A tyrosine sat on one helix of our target, an archaeal DUF433 domain-containing protein, in a largely nonpolar patch bordered by acidic side chains. This was the site for a nanobody of 113 residues.

The target sequence was: MSQVTRRIVRELHDEPHLEGRRITVQFIKEQVEERGLDPRTVADRHDLDVADVYRALTYYHDHPEEMRTIERQQQSAIEKHDHLTTDPDDVRD

The starting binder was: EVQLVESGGGVVQPGGSLRLSCVASRITSSSKHMAWYRQTPGNQRDWLATIYSGGSAIYADSVKGRFTVSRDNAKNTVYLQMNSLRPEDTALYYCRDLKTDYWGQGTLVTVSS

Co-folded model of the target and the binder:
């Protein structure tokens, strides 16, 4: 008897994501807070309960050091390998 | 452009209440999502709460149940109602416009027994 109460986990990747989905905390934060979308809109577009969107946003803001570390690691990997298809200028987009 | 001014800080006893205000200079869509932070000496700013354009809000576990964020869009103002204040709530309190990443200058809250 499992209820849909999605946790933030690192099961599929080291980056925090919604349990049972590949949607990351960072993706949800970007959709809502960078692009200005309402949390309900993000939930609807991605077939999520809005509670899961709020849980991801709460996690992001309540774990700033973890989220910053993830960003630094992603940036370090880009600089070290220099093989990503994304141009650093395009990342700004 | 957005200019944010916090007010409402002061000295209160433990268990007391304060209501902080954050007035934005613009009524435009650039301030749809607003947040409150605080900073104690020797530490980085801690996130407290975010209020979204639709009026929904999220809270850090440390303040959930004690703090309530609200907004009055007609006044371009966001409020932070702080109840059951504790000495550890002593801090400089900031509001932030998440779209433009602008911060106010802060308002000081001191909880002293």
């Amino acid at each position: 008897m499992s209820q849909v109460t999605r946790r933030i986990v690192r099961e599929l990747h080291d980056e925090p994501h919604l349990e049972g989905r590949r949607i990351t905390v960072q993706f949800i934060k970007e959709q809502v807070e960078e692009r200005g979308l309402d949390p309900r809109t993000v939930a609807d577009r991605h077939d999520l309960d809005v509670a899961d969107v709020y849980r991801a946003l709460t996690y992001y803001h309540d774990h700033p050091e973890e989220m910053r570390t993830i960003e630094r690691q992603q940036q370090s990997a880009i600089e070290k390998h220099d093989h990503l298809t994304t141009d650093p200028d395009d990342v700004r987009d | 452009e957005v200019q944010l001014v916090e007010s409402g800080g002061g000295v209160v006893q433990p268990g007391g209440s304060l209501r902080l205000s954050c007035v934005a200079s613009r009524i435009t869509s650039s301030s749809k999502h607003m947040a409150w932070y605080r900073q104690t000496p020797g530490n980085q700013r801690d996130w407290l709460a975010t209020i979204y354009s639709g009026g929904s809000a999220i809270y850090a576990d440390s303040v959930k149940g004690r703090f309530t964020v609200s907004r009055d869009n007609a006044k371009n103002t966001v409020y932070l109602q702080m109840n059951s204040l504790r000495p550890e709530d002593t801090a400089l309190y900031y509001c932030r416009d998440l779209k433009t990443d602008y911060w106010g200058q802060g308002t000081l809250v001191t909880v002293s027994s």

Every structure and binding effect here came from computation, not measurement. Residues were numbered sequentially along each chain, without an antibody scheme.

That tyrosine, target Tyr54, met Tyr52, Ser56 and Ile58 of the binder's CDR2 loop. Binder His33 in CDR1 and Leu98 in CDR3 reached target Val32 and Glu33, respectively, while framework Trp47 lay against target Thr58, His61 and Asp62. Each variant was made from, and compared with, the best design so far, called the parent sequence.

## Variant 1

We began with S56R+I58V+K99R. Binder Ser56 had hydrogen-bonded to target Tyr54, Ile58 had rested on target Tyr54 and Leu57, and Lys99 had grazed target Glu34. Predicted affinity fell far below that of the parent sequence. No reliable binding arrangement emerged; arginine may have crowded the tyrosine, or valine covered too little of the patch.

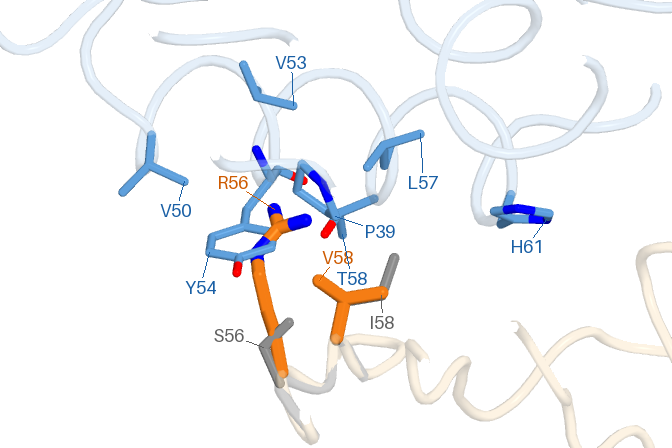
I58V+S56R overlaid on the parent pose near target Tyr54 and Leu57, with old side chains gray, new ones orange and target residues blue. These views use one predicted model apiece and draw its polar contacts as dashes; only those that persist from model to model count as bonds in the text.

## Variant 2

Next came H33F+L98I+T100R. Binder His33 had hydrogen-bonded to the backbone of target Val32, Leu98 had touched target Glu33, and Thr100 had lacked a steady partner. The modelled complex was greatly destabilized. The binder's placement became uncertain, so phenylalanine's inability to make that bond was only one possible cause.

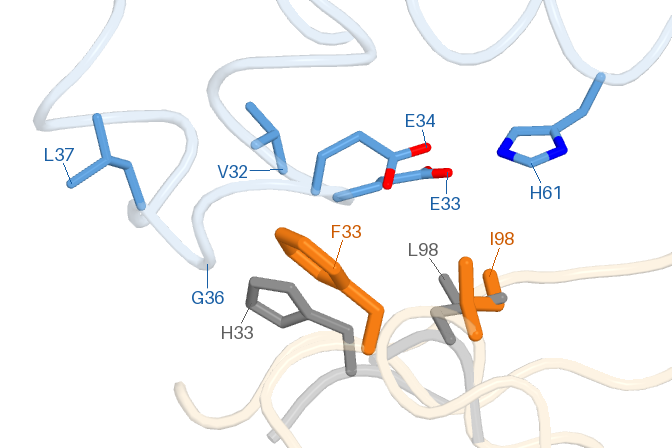
H33F+L98I overlaid on the parent pose beside target Val32 and Glu33.

## Variant 3

Before Y52F+Y59W+L98F, binder Tyr52 had nestled among target Val32, Pro39, Tyr54 and Leu57 and hydrogen-bonded to target Glu33, which binder Leu98 also touched. Binder Tyr59 had skimmed target Thr58. With these mutations, binding was expected to weaken sharply. No dependable structure resulted; losing the Tyr52 hydroxyl was a plausible contributor.

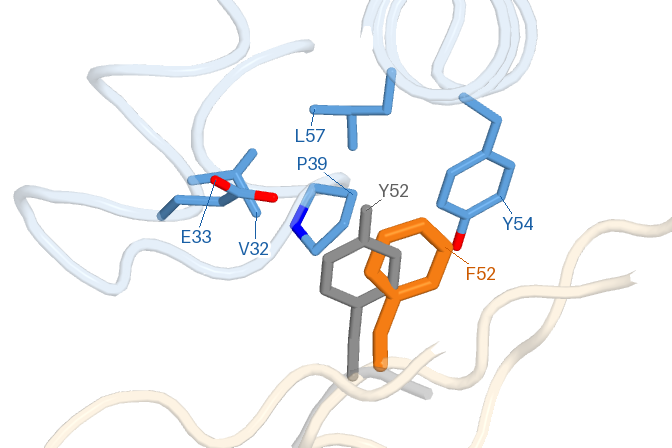
Y52F among target Val32, Glu33 and Tyr54.

## Variant 4

Y52W+S56T enlarged two binder residues that had contacted target Tyr54. Computed affinity dropped steeply. The model could not settle the binder, perhaps because tryptophan's double ring did not fit where tyrosine had.

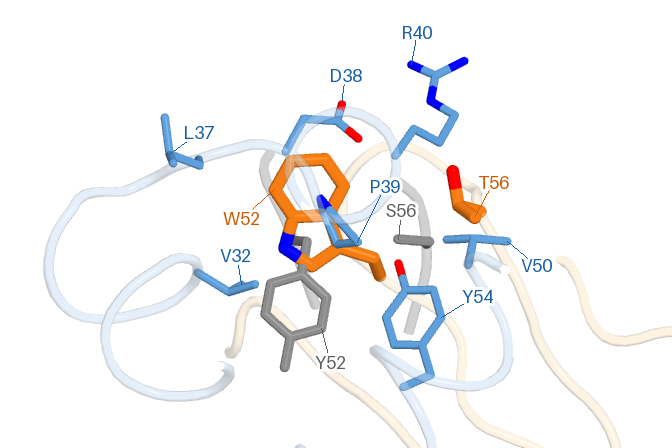
Y52W+S56T near target Val32, Pro39 and Tyr54.

## Variant 5

Y52L+L98Y+K99H changed the same binder tyrosine, plus the CDR3 residues beside target Glu33 and Glu34. The predicted complex was far less stable. Its contacts were unclear, though leucine could supply neither an aromatic face nor a hydroxyl.

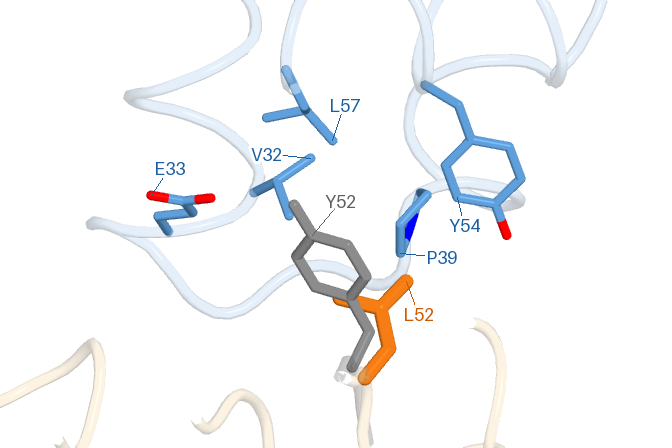
Y52L overlaid on the parent pose among target Val32, Glu33 and Tyr54.

## Variant 6

H33W+S53N replaced binder His33, bonded to the target backbone, and Ser53, which had brushed target Asp38. Binding was predicted to weaken greatly. There was no trustworthy placement; tryptophan may have been too bulky beside the target's loop.

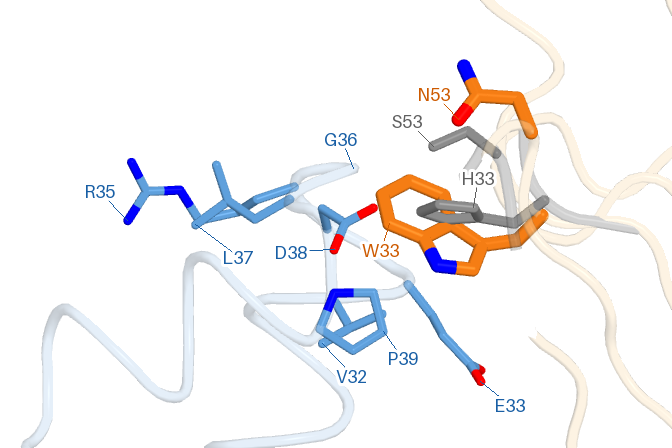
H33W+S53N overlaid on the parent pose near target Val32, Gly36 and Asp38.

## Variant 7

S53V+S56V replaced two binder serines, one just reaching target Asp38, the other hydrogen-bonded to target Tyr54. Predicted affinity increased, and this became the parent sequence.

Binder Val53 now leaned on target Asp38, and Val56 lay against target Tyr54 without the hydrogen bond. Binder His33 gained contact with target Gly36 and a bond to the backbone of target Leu37, while framework Trp47 left target Thr58. Compact nonpolar surface probably repaid the lost bond, although neither valine was tested alone.

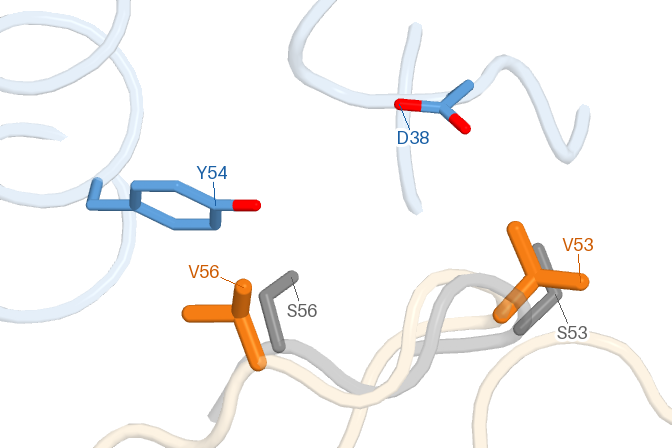
S53V+S56V beside target Asp38 and Tyr54.

## Variant 8

Then came S31T+H33Y+L98S. Binder Ser31 had made no lasting contact, His33 had held the target backbone at Val32 and Leu37, and Leu98 had touched target Glu33. The modelled complex was stabilized, and all three mutations were carried forward.

Binder Tyr33 gave up those backbone bonds and lay against target Glu33, while binder Thr31 and Ser98 had no steady partners. Framework Trp47 regained target Thr58, and the backbone of binder Asp61 bonded to target Asp62, though contacts with target Asp38 and Pro39 slipped. Tyrosine may have taken over leucine's job and let the framework settle.

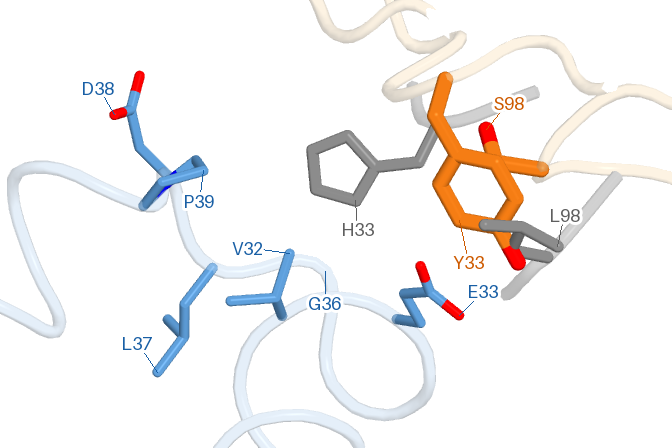
H33Y+L98S near target Val32, Glu33 and Leu37.

## Variant 9

M34R+K99N+T100S changed three binder residues with no consistent target contact. Binding was expected to improve, making this the new parent sequence. The replacements did not engage the target either, although binder Tyr52 now also pressed against target Glu33. The contacts did not really explain the gain, which may have been indirect.

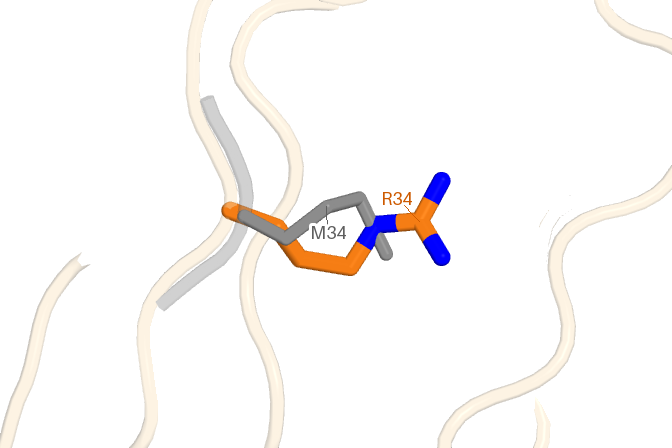
M34R, with no target residue close enough to draw.

## Variant 10

Before Y52F+V56Y+Y59L, binder Tyr52 had bonded to target Glu33, Val56 had touched target Tyr54, and Tyr59 had grazed target Thr58. Computed affinity decreased drastically. No convincing arrangement emerged; the missing hydroxyl or a large ring at binder position 56 could have been responsible.

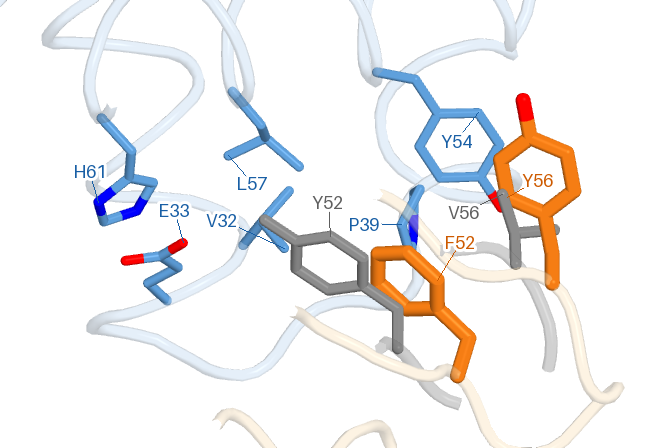
Y52F+V56Y near target Glu33, Tyr54 and Leu57.

## Variant 11

Y33N+Y52L+V56F replaced both binder tyrosines touching target Glu33 and the valine on target Tyr54. The predicted complex was severely destabilized. Its geometry was unresolved, but removing both rings probably cost too much packing.

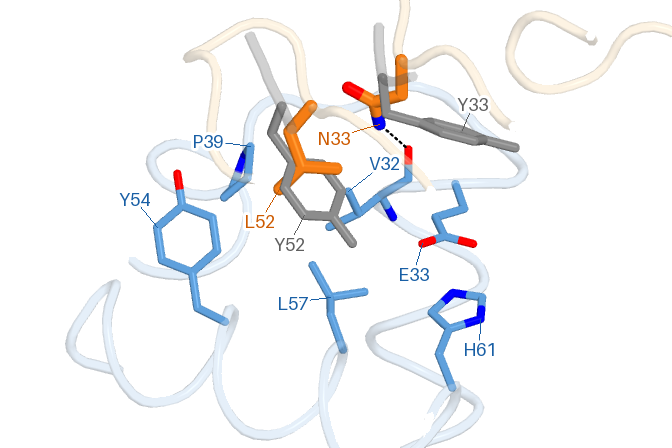
Y33N+Y52L near target Val32, Glu33 and Tyr54.

## Variant 12

Y33H+V56S restored two starting residues where the binder had touched target Glu33 and Tyr54. Binding was predicted to weaken greatly.

Binder His33 still touched target Glu33, but without its earlier backbone bonds. Binder Ser56 recovered its bond to target Tyr54, while binder Asp61 lost its bond to target Asp62. Apparently, restoring a hydrogen bond could not replace the fit of the larger residues.

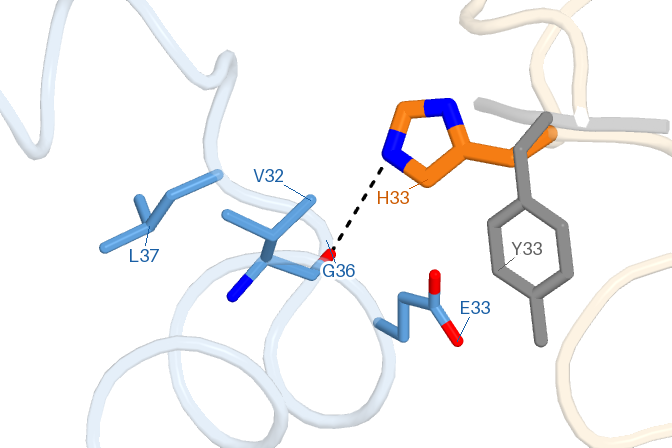
Y33H beside target Val32 and Glu33.

## Variant 13

K32D+Y33F altered binder Lys32, which had skimmed target Gly36, and Tyr33, on target Glu33. Predicted affinity decreased. Binder Phe33 kept its contact, while Asp32 found no steady partner. Either the lost hydroxyl or added negative charge near an acidic surface may have hurt.

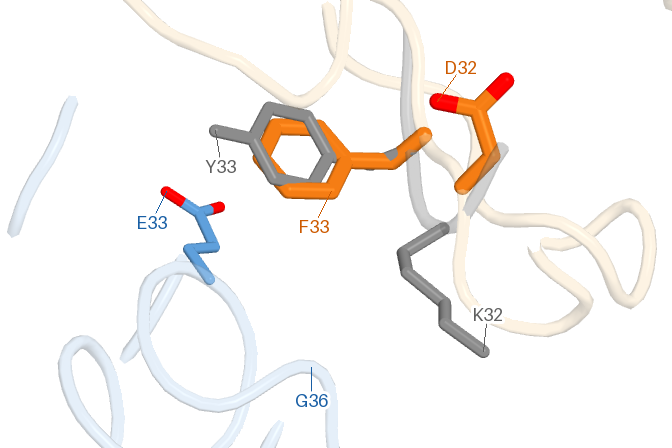
K32D+Y33F near target Glu33 and Gly36.

## Variant 14

Y33F+V56G+I58S trimmed binder Tyr33, on target Glu33, Val56, on target Tyr54, and Ile58, across target Tyr54, Leu57 and Thr58. The modelled complex was destabilized.

Binder Phe33 held its contact, but Gly56 and Ser58 scarcely reached the target, and the Asp61 backbone bond disappeared. Binder Lys32 gained target Glu34 and Arg35, and binder Val53 regained target Asp38, seemingly too little to offset the lost nonpolar packing.

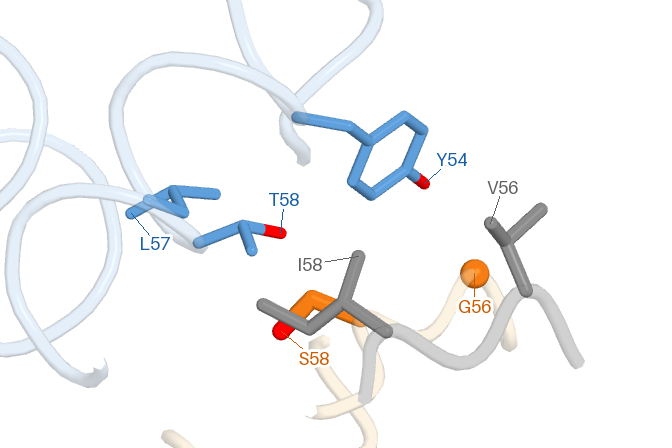
V56G+I58S beside target Tyr54, Leu57 and Thr58.

## Variant 15

Y33N+I58H exchanged the binder's ring on target Glu33 and its isoleucine on the target's Tyr54 helix. Binding was expected to become far weaker. The binder could not be placed reliably; polar replacements probably suited these packing roles poorly.

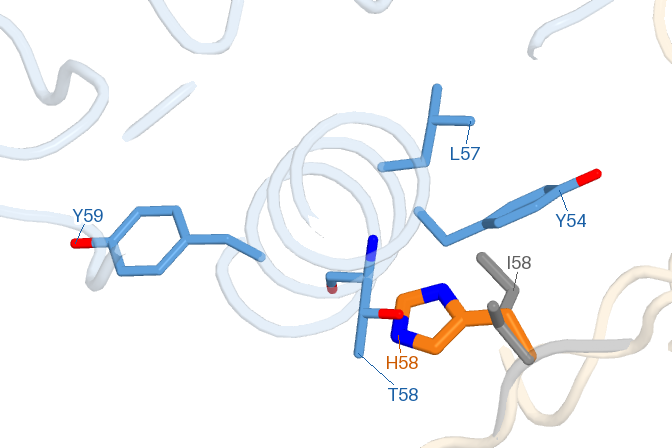
I58H overlaid on the parent pose near target Tyr54, Leu57 and Thr58.

## Variant 16

K32R+Y33F+Y52F changed the binder lysine near target Gly36 and both tyrosines on target Glu33. Computed affinity fell sharply.

The binder shifted. Its Arg32 met target Gly36 and its Phe33 kept target Glu33, but its Phe52 retained only target Tyr54 and Leu57, and its Ile58 lost target Thr58. This suggested that the Tyr52 hydroxyl had helped anchor the pose, though that mutation was not isolated.

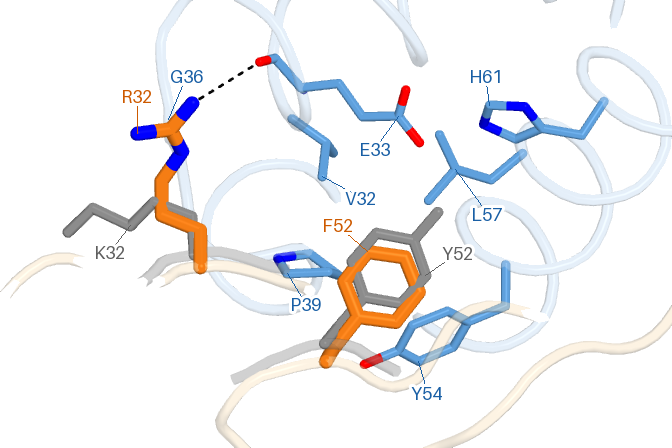
K32R+Y52F near target Glu33, Gly36 and Tyr54.

## Variant 17

Y33R+I58N replaced binder Tyr33, on target Glu33, and Ile58, on target Tyr54, Leu57 and Thr58. The predicted complex was much less stable. No clear pose formed; any attraction between arginine and glutamate apparently failed to repay the lost packing.

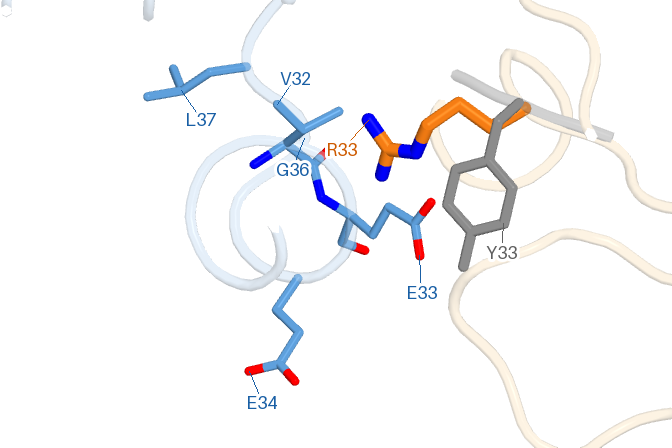
Y33R overlaid on the parent pose near target Glu33 and Glu34.

## What the predictions favored

Variant 9 was the best overall, with far better predicted binding than the start and a confidently modelled interface. It carried S31T+H33Y+M34R+S53V+S56V+L98S+K99N+T100S.

Its sequence was: EVQLVESGGGVVQPGGSLRLSCVASRITSSTKYRAWYRQTPGNQRDWLATIYVGGVAIYADSVKGRFTVSRDNAKNTVYLQMNSLRPEDTALYYCRDSNSDYWGQGTLVTVSS

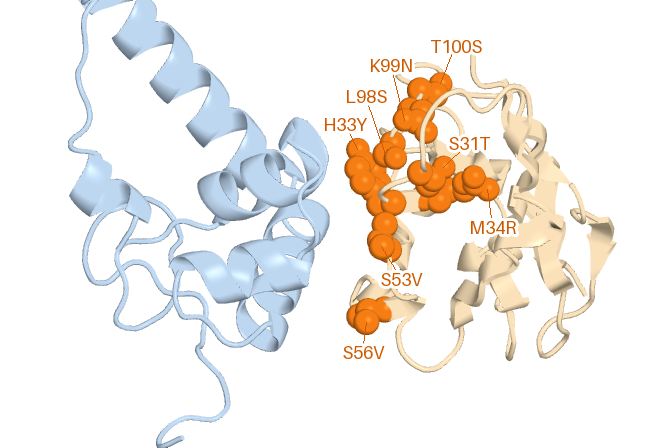
The final complex, with the target pale blue, the binder pale orange and the side chains changed from the start as orange spheres.

For this target, the predictions favored a central tyrosine at binder position 52, its ring among target Val32, Pro39, Tyr54 and Leu57, with a hydrogen bond to target Glu33. Beside it, they favored modest nonpolar side chains, binder Val56 and Ile58, against target Tyr54, and another tyrosine, binder Tyr33, against target Glu33. Framework Trp47 and the backbone of binder Asp61 completed the interface around target Asp62, although neither position was varied.

Because mutations always came in groups, the warnings were inferences. The predictions argued against replacing binder Tyr52, even with phenylalanine, against bulky residues at binder position 56, against shorter or polar ones at 58, and against giving up Tyr33 once it was in place.